Swapping residues in a minibinder against a Sphingomonas ATPase

The target is a Sphingomonas ATPase, possibly a single domain of it: MGHIRFGSDQAVLAVVQGDRTDSVSRVILATPRTLFRTFMDAEMLASWRTPDEMTSRISHFEPSVGGGYSMLLRHGQDAPPTAGRTRTREDEIEVRFITLLPDELVVEEVHFLSLDPAFAEPMMLTTRLEPTRDGTKVTLTVSNVPSVMPADDHHDRLAAALRSLARLTE

The starting design is a 70-residue minibinder: GSIVFIKARVETPPDEAARQRLIEKVRRRAEAAAGEGDPPDRIVIIATREEIPILAFLRDEIPGVSFFQI

Predicted starting complex, target first:
């Protein structure tokens, strides 16, 4: 399906270029309101978006539509030098809030600050909050994921983020 | 301004040598995260209720340290 040849190779490349979507969900024993509020404060956001044993630096935190934040994630010295998506042992991103629908939905546009063309296009990270009898089903969906990001690694990071979110809010 | 967040896990109180290693680790991570920009306004250690007393010495040793409880 992405190999159809016709009059424009650039048109074919644009169609093929990446609509990989990775998704995880977890029922968390907290209200949608409590979960939504974790996006509205840099300390709360960092507590679940920073992987265990790593550090982050958050700059320009503005939790409103059209606002966003810059985040630099740094792996420990024990990590291999190839760890990191932007530089040695680092992931540097800029995030813009596209949608903030209270207690229901957060959409973040995520840009990697990388010279690698594989990371030139933004990802879209959608957080959906759905009430259940026992809590809230939280679904993280990332669209436009670069094909160079290993799927198992990315799913593991998303699942760990939801475990951290549960730890923060339960 | 910027905020540096450090998420390090600790299970038991460190002895003196381990305390010094942790102080150095936190300093290094704060410096590395700066990326040659201005120093951070705040350094926040993300820790559980049980971990905070174990890590409290870091507030005395490193300027700008505070805790966020998870």
């Amino acid at each position: 399906m992405g190999h159809i040849r016709f009059g424009s190779d650039q048109a074919v490349l644009a169609v093929v270029q990446g609509d990989r979507t990775d998704s995880v969900s977890r029922v968390i024993l907290a209200t949608p309101r409590t979960l939504f509020r974790t996006f509205m404060d840099a300390e709360m956001l960092a507590s679940w978006r920073t992987p265990d044993e790593m550090t982050s630096r958050i700059s320009h935190f503005e939790p409103s539509v059209g606002g966003g934040y810059s985040m630099l994630l740094r792996h420990g010295q024990d990590a291999p030098p190839t760890a990191g998506r932007t530089r040695t042992r680092e992931d540097e991103i800029e995030v813009r809030f596209i949608t903030l629908l209270p207690d229901e939905l957060v959409v973040e546009e995520v840009h990697f600050l990388s010279l690698d063309p594989a990371f030139a296009e933004p990802m879209m990270l959608t957080t959906r909050l759905e009430p259940t009898r026992d809590g809230t089903k939280v679904t993280l969906t990332v669209s436009n994921v670069p094909s160079v990001m290993p799927a198992d690694d990315h799913h593991d990071r998303l699942a760990a983020a939801l475990r951290s979110l549960a730890r923060l809010t339960e | 301004g910027s905020i540096v967040f450090i998420k390090a896990r600790v299970e038991t109180p460190p002895d003196e040598a381990a305390r010094q290693r942790l102080i150095e680790k936190v300093r290094r991570r704060a410096e590395a995260a700066a990326g040659e920009g201005d120093p951070p306004d705040r350094i926040v250690i993300i820790a559980t209720r049980e971990e905070i007393p174990i890590l409290a010495f870091l507030r005395d040793e490193i300027p700008g340290v505070s805790f966020f409880q998870i």

All structures and outcomes here are computed, so experiments might show something different.

What does P39G do to the starting design? This binder loop proline only grazes target R57. Result: the swap is predicted to weaken binding. Glycine makes no lasting contact, and its flexibility may loosen a loop that proline held in shape. The start remains the running best.

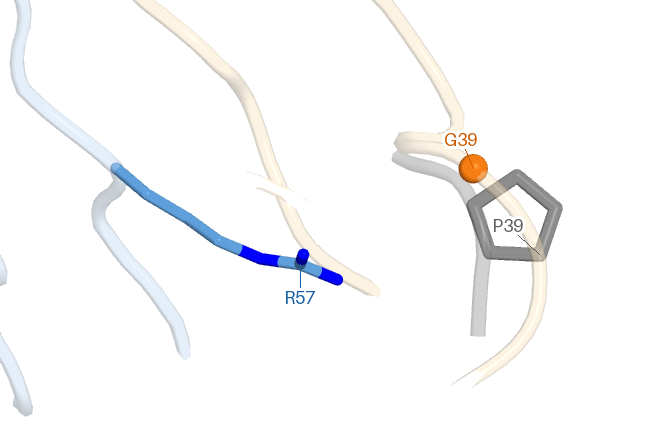
P39G near target R57, with the old side chain gray, the new one orange and target residues blue. Here and below, any dashes link polar atoms that lie close in one sampled model; the text follows the consensus of the predictions, so the two can differ.

How does R9D/A34G fare? Binder R9 forms a salt bridge with target D52 and a backbone hydrogen bond to E53, though it lies near the like-charged R167. Binder A34 hydrogen-bonds through its backbone to target R57. Result: the pair is computed to be strongly unfavorable, and the binder cannot be placed reliably. Aspartate might repel the target's acidic residues, or glycine might destabilize the binder's helix.

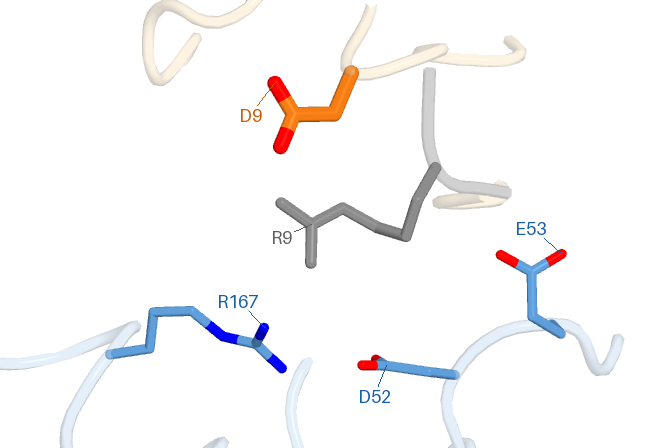
R9D, overlaid on the earlier pose, with target D52, E53 and R167.

What about A32Q/I70L? Binder A32 rests against target R74 and makes a backbone hydrogen bond to it, while the terminal I70 brushes target S47, R167 and L168. Result: predicted binding weakens. L70 settles against those residues and S164, and binder E50 gains a salt bridge to target R167. However, Q32 lacks the hydrogen bond to R74, and binder F5 leaves target A42. These losses may outweigh the gains.

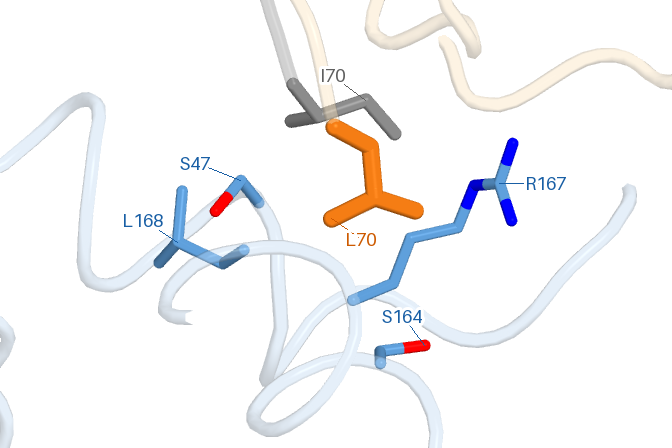
I70L with target S47, S164, R167 and L168.

What follows from V4I/A34V? Binder V4, in the first strand, lies against target R57, the hydrogen-bond partner of binder A34. Result: a large loss of binding is predicted, with no dependable docking arrangement. Both swaps add bulk near R57, so crowding is plausible, though neither is tested alone.

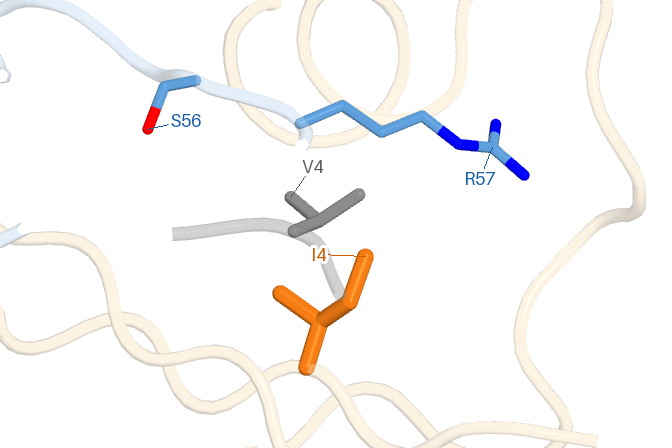
V4I, overlaid on the earlier pose, with target S56 and R57.

How does the target receive I46F/F68H? Binder I46 touches target A46 and S47, and binder F68 covers target E43, M44, S47 and L168. Result: this variant is computed to be highly unfavorable, and its position on the target is uncertain. Both sites face the same target helix, where a larger ring at 46 may fit poorly. The share of histidine is unknown.

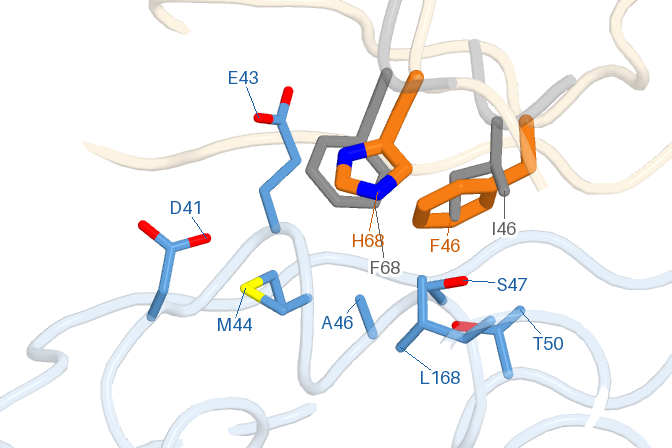
I46F/F68H with target D41, E43, M44, A46, S47, T50 and L168.

What happens with R9K/F68I? Binder R9 pairs with target D52, and binder F68 lies across the target helix carrying E43 and M44. Result: predicted binding falls sharply, and no convincing complex emerges. Keeping a positive charge at 9 and a hydrophobic residue at 68 is not enough here, so side-chain shape may matter.

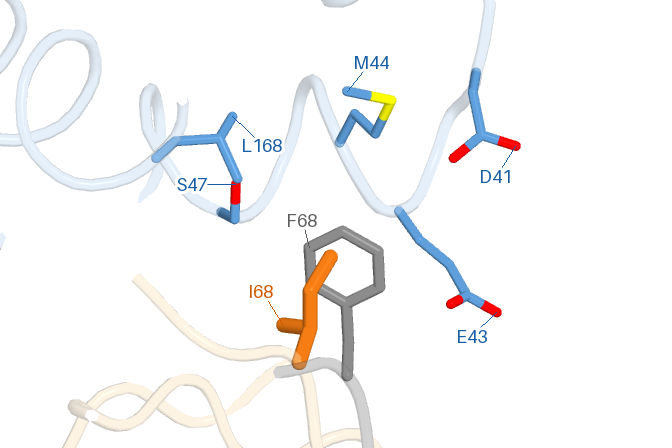
F68I with target D41, E43, M44, S47 and L168.

What does A32P do by itself? The alanine sits in the binder's first helix, hydrogen-bonded to target R74. Result: predicted binding is about unchanged. Proline only skims target R57 and R74, but the backbones of binder R29 and E31 now bond to R74, which may compensate. The start is still the running best.

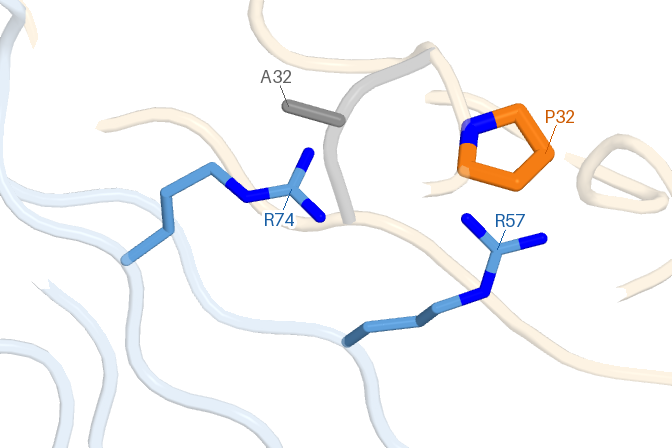
A32P with target R57 and R74.

And A8L? Binder A8, just past the first strand, has only glancing contact with target E53. Result: the swap is computed to be favorable and joins the running best. Leucine hardly touches E53 either, but binder R29 gains a salt bridge to it. The larger side chain may help indirectly, by adjusting how the binder's helix sits.

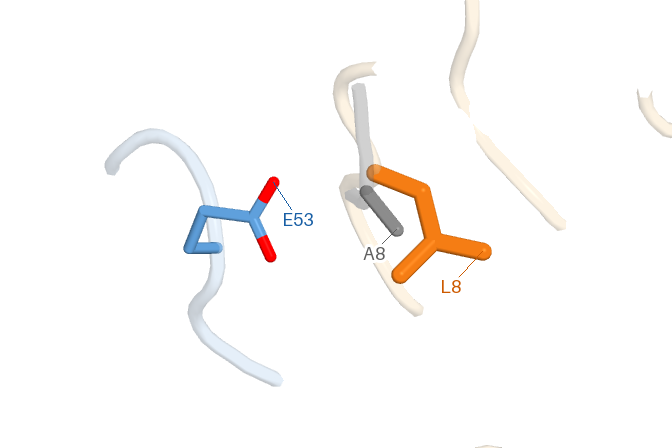
A8L with target E53.

Where does F5I/R9E lead? Binder F5 nestles against target E43, A46 and I58, and its backbone pairs with S56. Binder R9 still bridges to target D52. Result: binding is predicted to weaken greatly, with no trustworthy placement. The variant removes an aromatic ring and puts a negative charge beside target D52 and E53, and either could be costly.

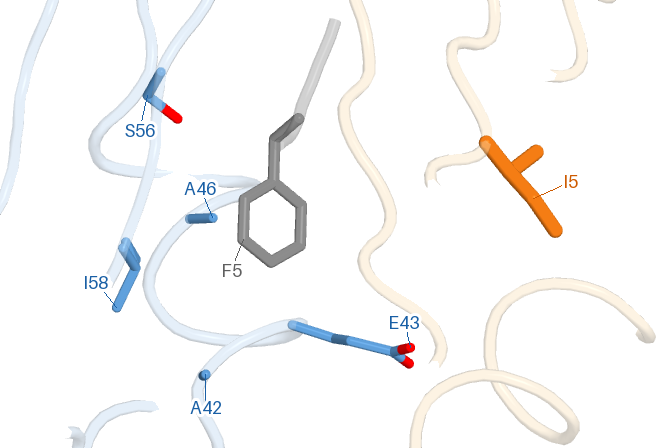
F5I, overlaid on the earlier pose, with target A42, E43, A46, S56 and I58.

What comes of F5M/K7Q? Binder F5 reaches target I58. Binder K7 bridges to target D52, hydrogen-bonds to S164 and the backbones of S47 and T50, and pairs its own backbone with E53 and M54. Result: the combination is computed to be unfavorable. M5 keeps E43 and A46 and adds S47, but misses I58. Q7 retains the bonds to T50 and M54 and loses the others. Lysine's charge and reach probably suit this site better, although the methionine may share the blame.

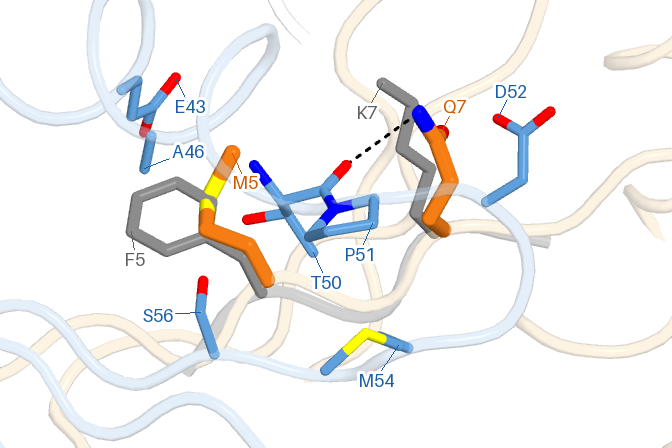
F5M/K7Q with target E43, A46, T50, P51, D52, M54 and S56.

How does I3T/V10P compare? Binder I3 pairs backbone to backbone with target I58, while binder V10 has no persistent target contact. Result: the pair is predicted to strengthen binding, and both swaps are carried forward. T3 only brushes target S56, R57 and I58, and P10 stays clear. Binder I70 gains target S164, but binder S2 loses R57 and S59. The contacts do not explain the improvement, though proline may stiffen its loop.

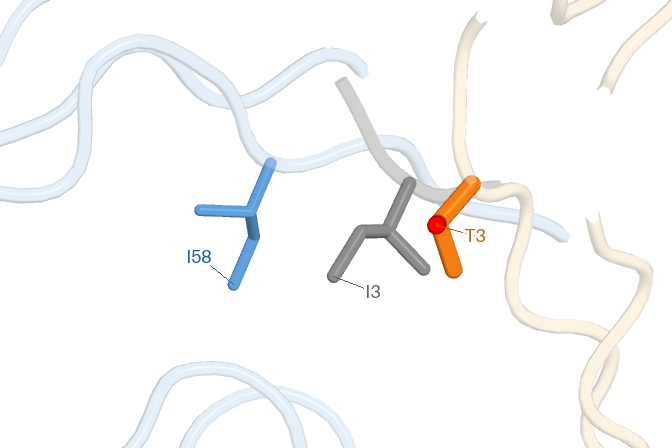
I3T with target I58.

What is the effect of F68K alone? The binder's ring spans target E43, M44, S47 and L168. Result: the swap is computed to be roughly neutral and is not kept. Lysine touches only E43, whose opposite charge may offset the lost packing. The ring appears dispensable in this design, so the earlier losses involving position 68 may owe much to the accompanying swaps.

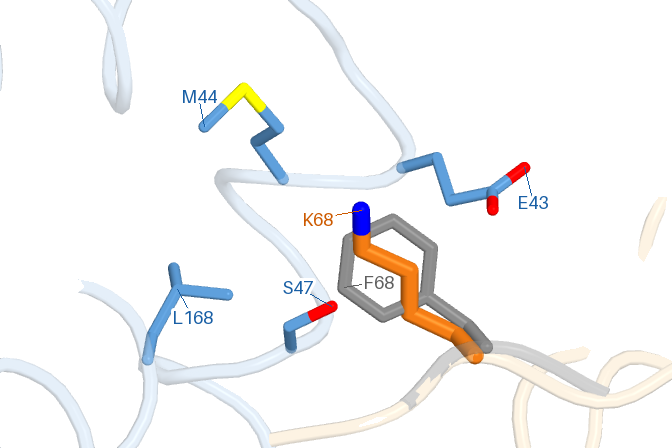
F68K with target E43, M44, S47 and L168.

Does E50D matter? This binder loop glutamate has no regular partner on the target. Result: predicted binding holds about level, and the running best stands. Aspartate keeps the charge and likewise stays off the target.

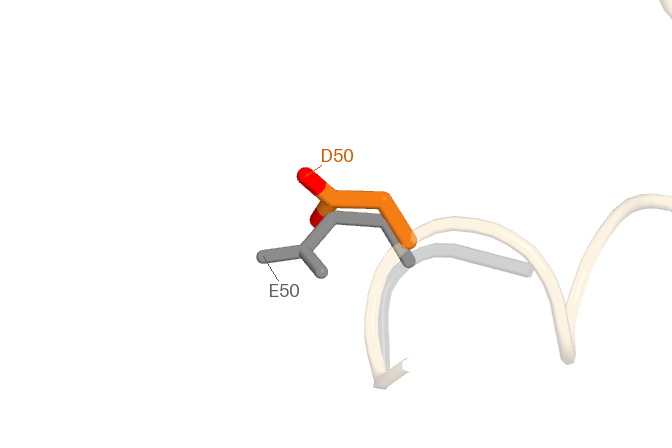
E50D, with no target residue near enough to draw.

What about F57P/P63A? Binder F57 is in the second helix and binder P63 in a loop, neither in sustained contact with the target. Result: predicted binding strengthens, and both swaps enter the running best. The new residues also stay off the target. Binder S2 regains target R57 and S59, while binder I6 leaves T55, R9 loses its salt bridge to D52, and K7 no longer lies against D52. A shift in the binder's fold could be responsible, but these mixed changes give no clear reason.

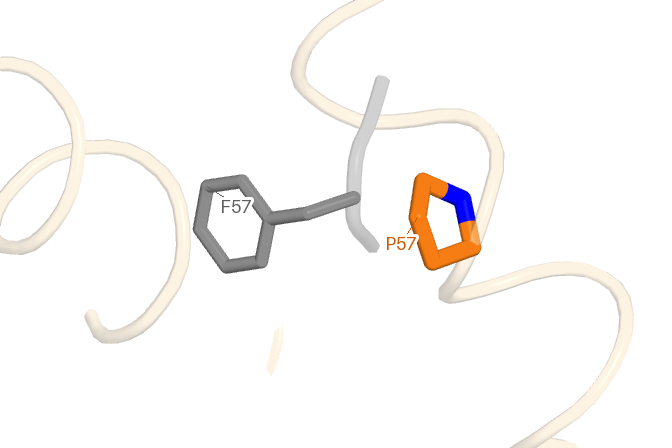
F57P, with no target residue close enough to show.

How does S2I/I46Y turn out? Binder S2 hydrogen-bonds to target R57 and touches S59, and binder I46 rests on target S47. Result: the variant is computed to be unfavorable. I2 still touches R57 but loses the hydrogen bond and S59. Y46 bonds to the backbones of target E43 and S47, yet binder F68 loses S47 and binder P40 loses R57. As with I46F, a ring may be too bulky here, though losing the serine hydroxyl could also account for the result.

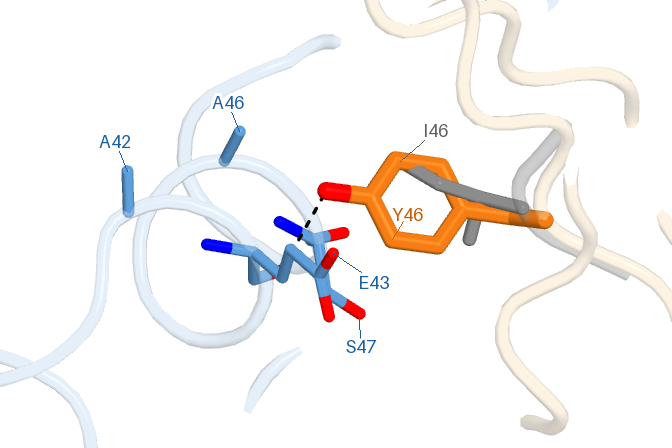
I46Y with target A42, E43, A46 and S47.

What does G1S/R42N change? Binder G1 grazes target S59, and binder R42 forms a salt bridge with target E43. Result: little difference in binding is predicted, and neither swap is kept. S1 lightly touches target S59 and H60, while N42 loses contact. That salt bridge seems to contribute little, perhaps because water competes for the charges.

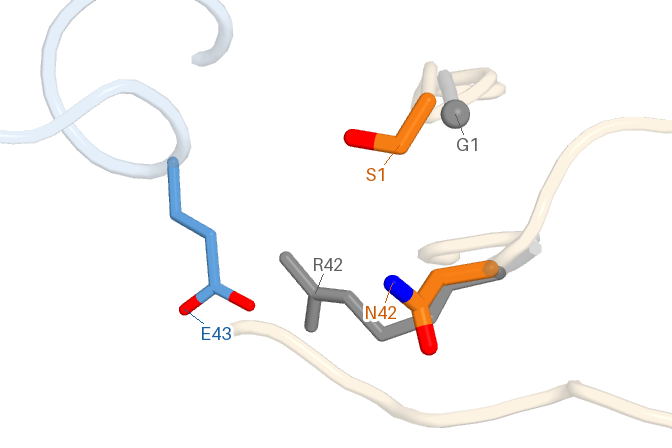
G1S/R42N with target E43.

What does F5I do alone? The binder's ring contacts target A42, E43, A46 and I58. Result: the swap is predicted to weaken binding, so F5 stays. Isoleucine keeps the backbone bond to target S56, but its side chain reaches only A46. Binder V44 picks up E43, while binder K7 loses its bridge to D52. Like methionine, isoleucine seems to fill this site less well. The loss is milder than with F5I/R9E, suggesting that R9E added harm, although the backgrounds differ.

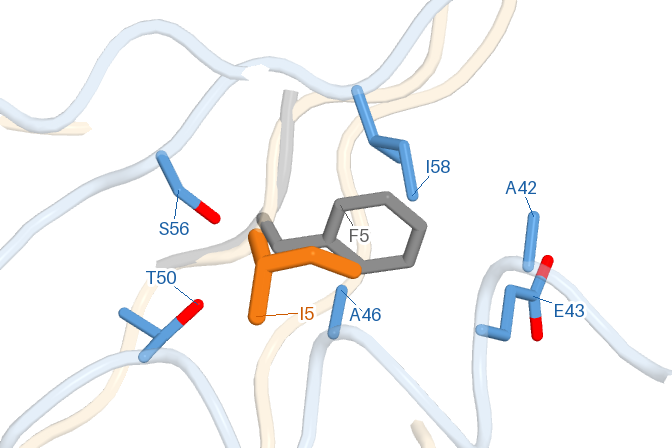
F5I with target A42, E43, A46, T50, S56 and I58.

The overall best design carries I3T/A8L/V10P/F57P/P63A and is predicted to bind far better than the start, with a confidently modelled interface: GSTVFIKLRPETPPDEAARQRLIEKVRRRAEAAAGEGDPPDRIVIIATREEIPILAPLRDEIAGVSFFQI

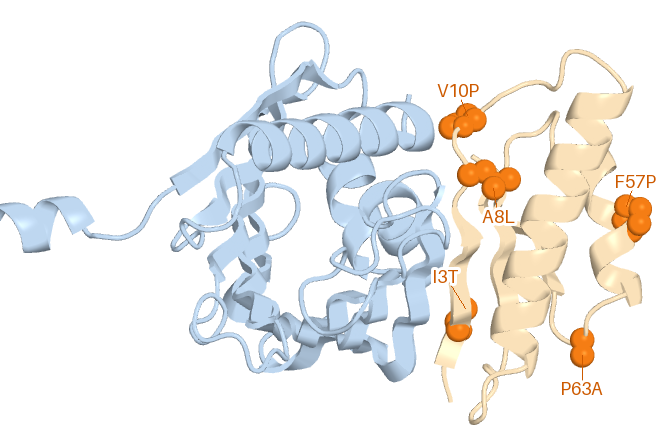
The final complex, with the target pale blue, the binder pale orange and the changed side chains as orange spheres.

The predictions favor a binder strand that pairs with the target's strand from E53 to I58, through the backbones of binder T3, F5 and K7. They favor phenylalanine at binder position 5, against target A42, E43, A46 and I58, and lysine at 7, reaching target D52, S164 and the backbones of S47 and T50. In the final model, binder K25 and R29 answer target E53 with positive charge, while binder E36 and D38 meet target R74 and R57 with negative charge.

The models also favor keeping a small polar residue at binder position 2, valine at 4, arginine at 9, alanine at 34 and isoleucine at 46, although the evidence for these, as for K7, comes from paired swaps. Binder positions 42, 50 and 68 tolerate at least some change. The predictions argue against acids at binder position 9, extra bulk near target R57, rings at binder 46, glycine at 39 and loss of the ring at 5. Every predicted gain comes from swapping side chains with little or no target contact, which suggests that the residues supporting the interface deserve attention too.